Swap by swap: a minibinder for a KNR4-like protein

The target is a KNR4-like cell wall assembly/cell proliferation coordinating protein from Actinomycetes, or possibly one domain of it.

Target sequence: MVPVVSGEPGPDWGGWGREMQKLAEVFASGFERVHGFSPGEHEVELVSPEDGAEAVGGLAEIGVEGNLLAFYAELGAVTLPDLGNGIWIDDAASVAEGITAGYRPTELDGALKESVVVFATDGGGAMFAVSATSGRVYRLSLGSLAGSVYEVGDVGWSVVGEDLWTFLDRLRNDLIEAVRT

Starting binder: SEVEEEIEELLEEFLERVERYLEQFESFAERNGDNPDPIEAVARWLLKLIRQNARYLIRQIRYAIARARQ

This is the structural model for those sequences.
């Protein structure tokens, strides 16, 4: 008998992905009637176990840890161009390339001083980064990029999840609300 | 008109953001000198960001036009 300490299972990343695929379909199919113009292409990519294992291996090799690995074990890119400002979660290969090539931010300096992984962007010029230390997800805007260092000012940043799962759950709720309107 | 002013403001914000991306590219290229591989990679990434911003701009213009027709 395996004891259940918390009463909750761990995050169901694949379940989130499948639910988001369905919600994105509903959102896109009703979009033109509500807004008066055609939607962009919405896609939530689920990956095979083989592709997920390779993605996790590649990211772990360059020092990425935590829930982002669990996410990429089951999910690729997430493309929601009409949700809010638009949100794009990059696939694992794109994240790894940017870190290795040195153009994707890996460090915050200024108002925040942390190692991060930038994994997503929005249409308003923001970057979304998960802290390597705390697991918090930041939305970063209005800062400046100096190599792989994102310079964080006193304004233009916020915590959008205490961890990656909370951020994704918030994104799901945002899409549910977008479908209803 | 109000819709024209709204569109002009959106265009100015977009152009300012593109200019900042071009400055980032130039800074990165200066740091990486003769190595073409990372320069090509950053160019692809910044073009992706520009496309995301352009899609946002186009949607906001379409919203403004749709509101004006109501």
């Amino acid at each position: 008998m395996v004891p259940v300490v918390s009463g909750e299972p761990g995050p169901d990343w694949g379940g989130w992905g499948r639910e988001m695929q369905k919600l994105a379909e509903v959102f896109a199919s009703g979009f033109e009637r509500v807004h008066g113009f055609s939607p962009g292409e919405h896609e939530v990519e689920l990956v095979s176990p083989e592709d997920g294992a390779e993605a996790v291996g590649g990211l772990a090799e360059i020092g990425v840890e935590g829930n982002l690995l669990a996410f990429y074990a089951e999910l690729g890119a997430v493309t929601l161009p009409d949700l809010g400002n638009g949100i794009w979660i990059d696939d694992a290969a794109s994240v790894a390339e940017g870190i290795t090539a040195g153009y994707r931010p890996t460090e915050l300096d200024g108002a925040l001083k942390e190692s991060v992984v930038v994994f997503a962007t929005d249409g308003g010029g923001a970057m979304f980064a998960v802290s390597a230390t705390s697991g918090r997800v930041y939305r970063l805007s209005l800062g400046s990029l100096a190599g792989s260092v994102y310079e964080v000012g006193d304004v233009g940043w916020s915590v959008v999840g205490e961890d990656l799962w909370t951020f994704l759950d918030r994104l799901r709720n945002d899409l549910i609300e977008a479908v209803r309107t | 008109s109000e819709v024209e002013e709204e569109i002009e403001e959106l265009l100015e914000e977009f152009l300012e953001r593109v200019e900042r991306y071009l400055e980032q590219f130039e800074s990165f290229a200066e740091r990486n000198g003769d190595n073409p591989d990372p320069i090509e990679a950053v160019a692809r990434w910044l073009l992706k960001l520009i496309r995301q911003n352009a899609r946002y701009l186009i949607r906001q213009i379409r919203y403004a036009i749709a509101r004006a027709r109501q």

All structures and binding outcomes here are computed predictions, not measurements.

1. Which binds more strongly, the starting binder or its R44Y + N53Y variant? Prediction: the starting binder, by a wide margin. On the binder's second helix, R44 forms a salt bridge with the target's E97, and N53 grazes the target's glycine stretch G123 to G125. With both tyrosines in place, the complex cannot be modelled reliably. Lost charge pairing or crowding against the glycines could be responsible, but the swaps cannot be judged separately.

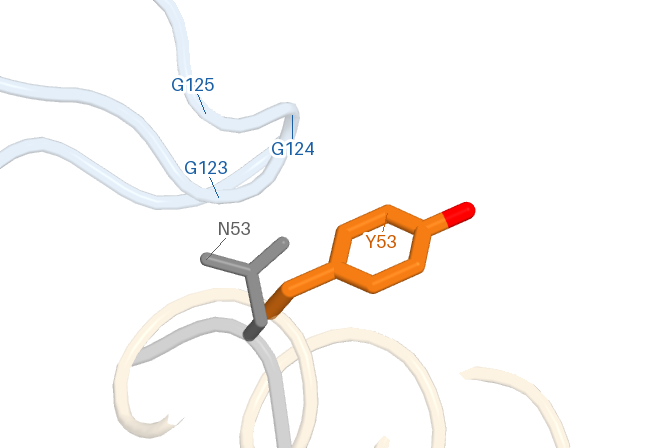
N53Y beside target G123, G124 and G125, with the old side chain in gray, the new one in orange and target residues in blue. Here and below, any dashes link polar atoms that lie close in one sampled model; the text counts only contacts that most of the models share.

2. Does F28L improve affinity? Prediction: no, affinity drops. F28, on the binder's first helix, rests against the target's loop residues G102 and Y103, while leucine reaches only Y103. A broad aromatic ring probably covers this patch better than a shorter, branched side chain.

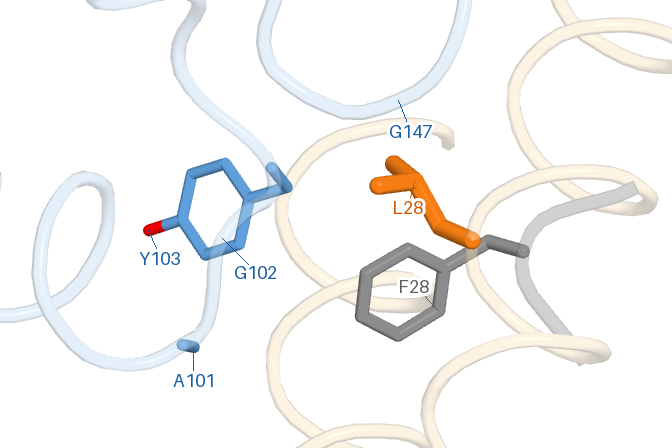
F28L with target A101, G102, Y103 and G147.

3. After A66R, does the binder hold the target more or less avidly? Prediction: more avidly, it seems. Near the end of the second helix, alanine only brushes the target's H35. Arginine is long enough to donate a hydrogen bond to that residue's backbone, which plausibly explains the gain. This design becomes the current lead.

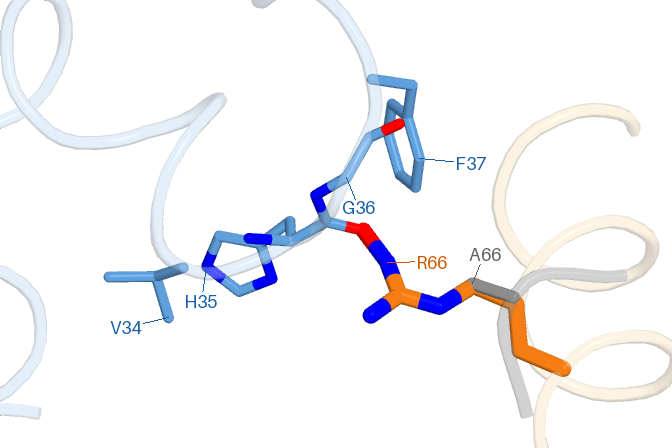
A66R with target V34, H35, G36 and F37.

4. Is R44K likely to strengthen binding? Prediction: no, it is probably neutral. Lysine keeps the positive charge but loses the salt bridge to the target's E97 and finds no stable partner. Elsewhere, the binder's F28 picks up contact with target G102. The salt bridge seems dispensable here, and the current lead keeps R44.

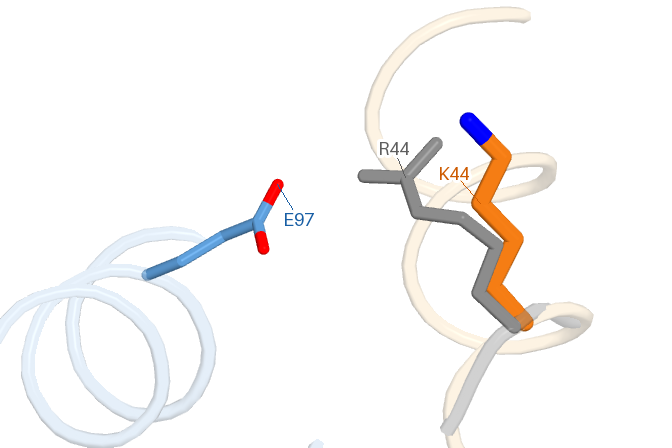
R44K with target E97.

5. What does R55V + R66Y do to binding? Prediction: it impairs binding. At binder position 55, arginine lies against the target's P81, whereas valine meets W88. Tyrosine at 66 leans on the target's H35 and G36 but lacks arginine's backbone hydrogen bond. Losing that bond is a reasonable suspect, given design 3, though valine also suits a helix less well and may share the blame. Neither swap is kept.

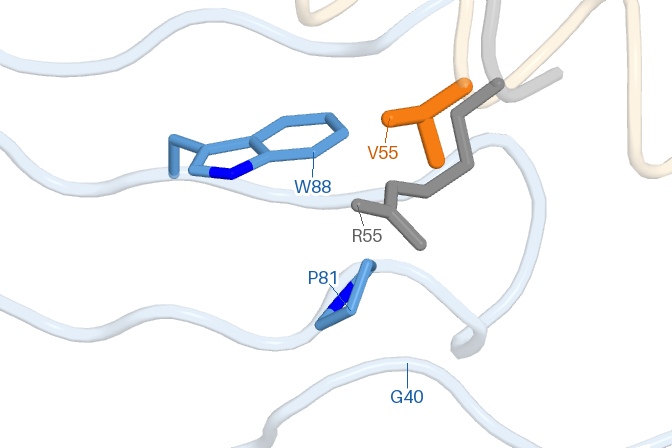
R55V with target G40, P81 and W88.

6. A colleague asks whether Y21F + Y63K binds more poorly or more strongly than the current lead. What would you say? Prediction: more poorly. On the first helix, Y21 skims the target's G125, and phenylalanine makes no lasting contact. Y63 hydrogen-bonds to the target's H35 and sits against both H35 and F37, while lysine retains only F37.

Other contacts shift too. The binder's F28 and A41 lose target A101 and E97 respectively, its R31 gains G147, and its K48 comes near the like-charged target R104. The cost cannot be pinned on any one change, and the pair is dropped.

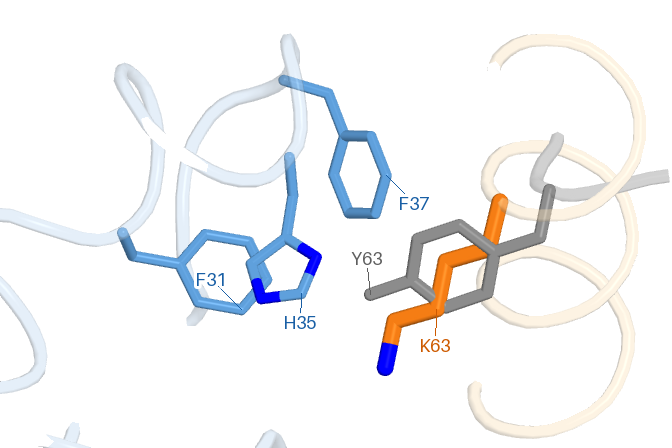
Y63K with target F31, H35 and F37.

7. How does R59G rank against the current lead? Prediction: the current lead binds far more strongly. R59, on the second helix, lies against the target's F37, forms a salt bridge with D82 and hydrogen-bonds to the backbone of P81, D82 and G84. The glycine variant yields no trustworthy bound arrangement. Glycine removes the whole side chain and tends to loosen helices, and either effect could matter.

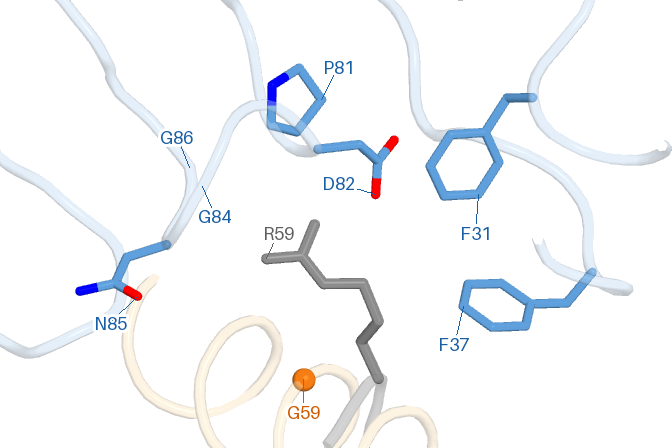
R59G laid onto the earlier design's pose, with target F37, P81, D82 and G84.

8. Does V42L + R55Q improve affinity? Prediction: yes, affinity improves. Leucine at binder position 42 contacts the target's Y103, as valine did. Glutamine at 55 trades arginine's contact with target P81 for light touches on G40, P81 and W88. Meanwhile, the binder's F28 gains target G102 and its P38 gains A101. Leucine may seat the binder more snugly around Y103, and both new residues suit a helix, but neither can be credited alone. The current lead now carries both swaps along with A66R.

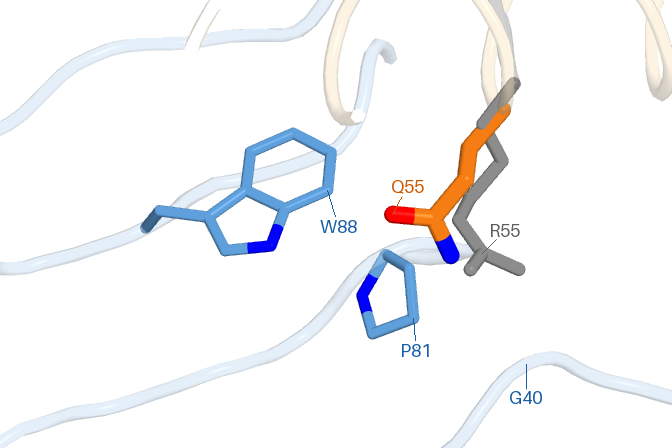
R55Q with target G40, P81 and W88.

9. After R17I, is binding more or less avid? Prediction: apparently neither, as binding looks unchanged. R17, on the first helix, rests on the target's G124, while isoleucine only skirts G124 and G125. Giving up both the charge and the closer contact has no evident cost, suggesting that this position contributes little. R17 stays.

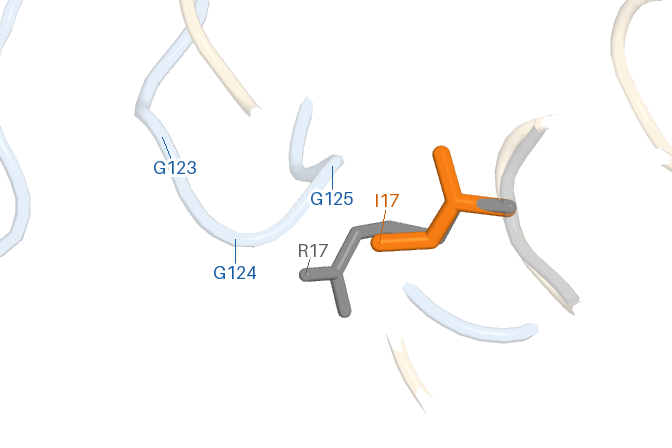
R17I with target G123, G124 and G125.

10. Is R17Q + Y21M likely to strengthen binding? Prediction: no, the pair is probably neutral. Glutamine moves position 17's contact from the target's G124 to G125, and methionine gives up Y21's faint touch on G125. This part of the first helix appears tolerant, which hints that Y21F was the lesser problem in design 6. The current lead stands.

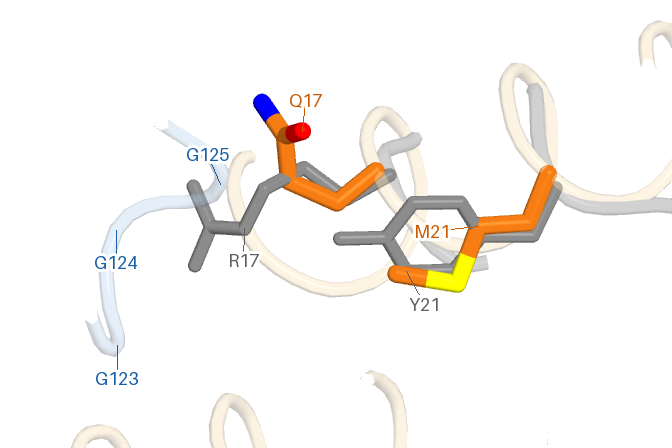
R17Q + Y21M with target G123, G124 and G125.

11. What effect does N53E + Y63R have on binding? Prediction: it leaves binding about the same. Glutamate at 53 settles against the target's G123, which asparagine only grazed. Arginine at 63 keeps target F37 but loses tyrosine's contact and hydrogen bond with H35. A gain may offset a loss, or both may be minor. Lysine also lost H35 in design 6, so that loss alone may not explain the earlier drop. Neither swap is carried forward.

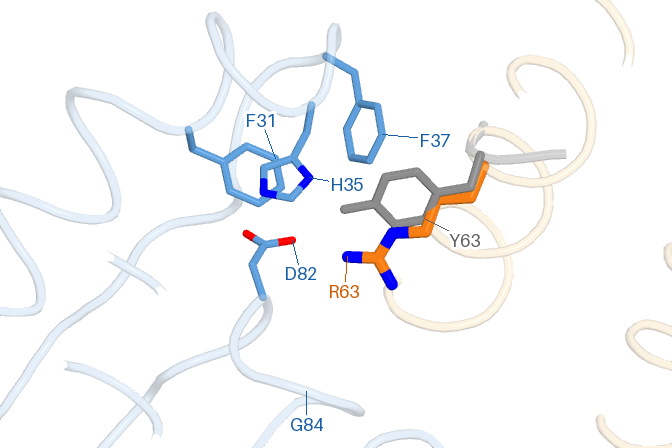
Y63R with target F31, H35, F37, D82 and G84.

12. If a colleague asked whether Q52W + R62Y binds more poorly or more strongly than the current lead, what would you answer? Prediction: more poorly. The binder's Q52 lies against W88 and hydrogen-bonds to T121, both on target strands. Tryptophan keeps the W88 contact but loses the bond. Tyrosine at 62 meets the target's F37, just as arginine did.

Elsewhere, the binder's Y63 stops resting on target H35, and its Q24 gains a hydrogen bond to the backbone of Y103. The bulky rings may nudge the binder out of place, or the T121 bond may matter. Both swaps are set aside.

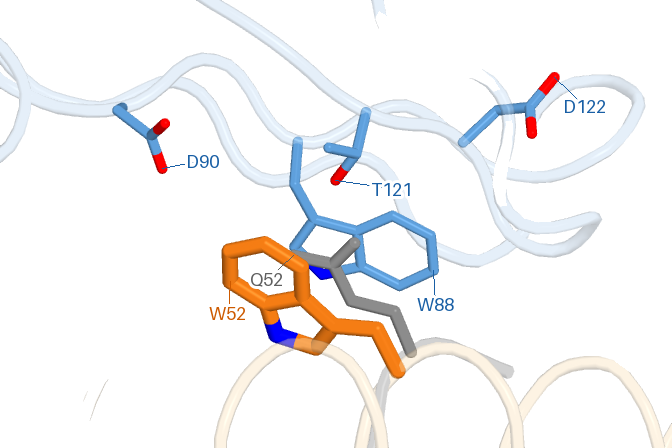
Q52W with target W88, D90, T121 and D122.

13. Which binds more strongly, R59V or the current lead? Prediction: neither, they look equivalent. Valine keeps contact with the target's F37 while giving up arginine's salt bridge to D82 and hydrogen bond to the G84 backbone. Those polar links therefore seem optional. Glycine's large drop may instead reflect an uncovered F37 or a floppier helix, although it was tried on an earlier lead. R59 remains.

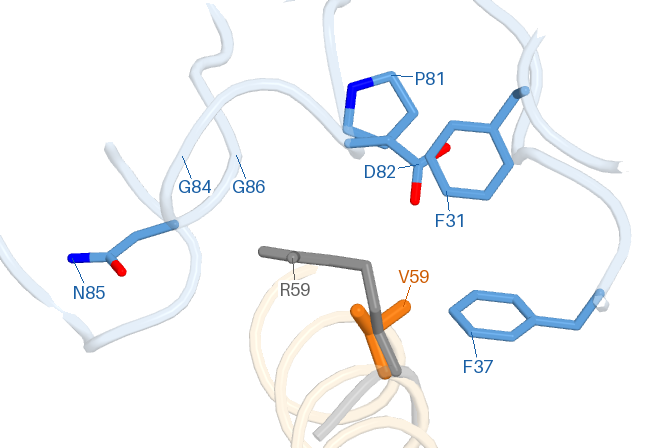
R59V with target F37, P81, D82 and G84.

14. Does R59N improve affinity? Prediction: no, affinity is steady. Asparagine also touches the target's F37, and it replaces the salt bridge to D82 with a hydrogen bond. Arginine, valine and asparagine differ widely in chemistry, yet all reach F37, supporting the idea that covering this ring matters more than charge. The current lead is unchanged.

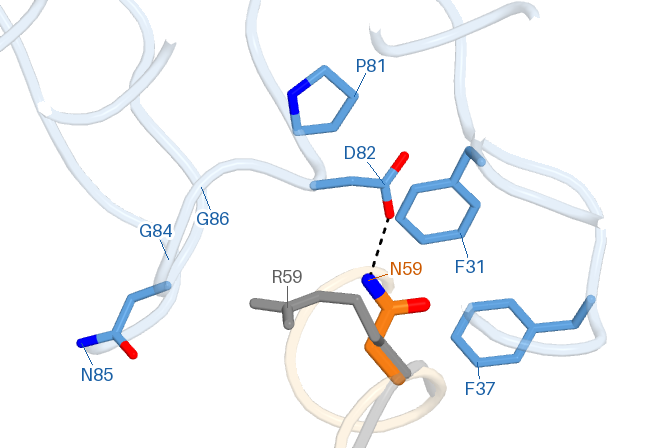
R59N with target F37, P81, D82 and G84.

15. After P38N + W45Y + R62K, does the binder hold on more or less avidly? Prediction: more avidly, it seems. All three swaps lie on the second helix. Asparagine at 38 keeps proline's contact with the target's A101, and lysine at 62 keeps arginine's with F37. Tyrosine at 45 stays against target Y103 and R104 but loses tryptophan's contact with M127. With no new partners, the contacts do not explain the gain, and no single swap can claim it. All three are kept.

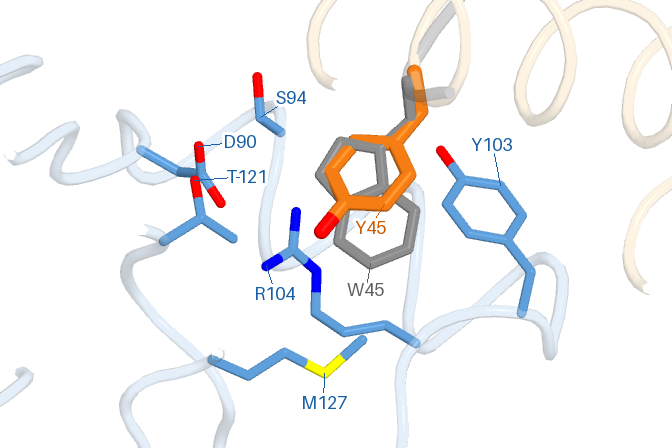
W45Y with target Y103, R104, T121 and M127.

That last design is the best overall. It carries P38N + V42L + W45Y + R55Q + R62K + A66R and is predicted to bind far more strongly than the starting binder, with a confidently modelled interface.

Final binder: SEVEEEIEELLEEFLERVERYLEQFESFAERNGDNPDNIEALARYLLKLIRQNAQYLIRQIKYAIRRARQ

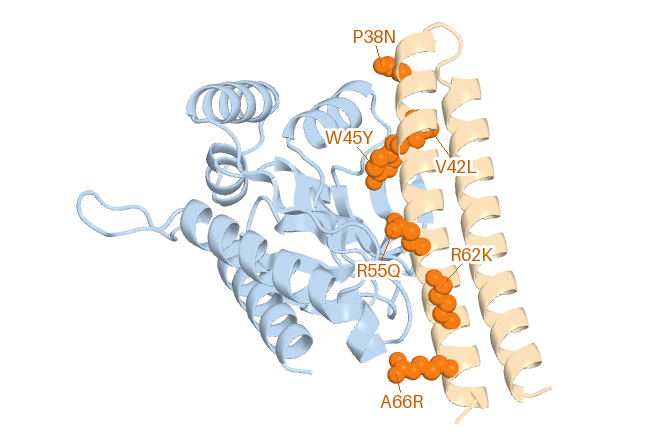
The final complex, with the target in pale blue, the binder in pale orange and side chains that differ from the start as orange spheres.

So what does this target want? The predictions favor a long helix spanning two aromatic patches. Around the target's Y103, the binder's F28, A41, L42 and Y45 supply largely nonpolar contact, with phenylalanine preferred over leucine at 28. Around the target's H35 and F37, the favored set is Y63, K62, a side chain at 59 that reaches F37, and R66. That arginine hydrogen-bonds to the backbone of target V34 and H35, and it is the only swap predicted to help on its own.

Between the patches, the binder's Q52 meets target W88 and T121, and a polar side chain able to keep the T121 hydrogen bond looks the safer choice. The binder's K48, L49 and Y56 contact target D90, T121 and N85/G123 respectively, but were never varied. Position 17 looks forgiving, and the salt bridges from 44 and 59 each appear dispensable.

The predictions argue most clearly against glycine at 59. They also counsel caution with new aromatic rings at 44, 52, 53, 62 and 66, and with lysine at 63, though each of these was tried only alongside another swap.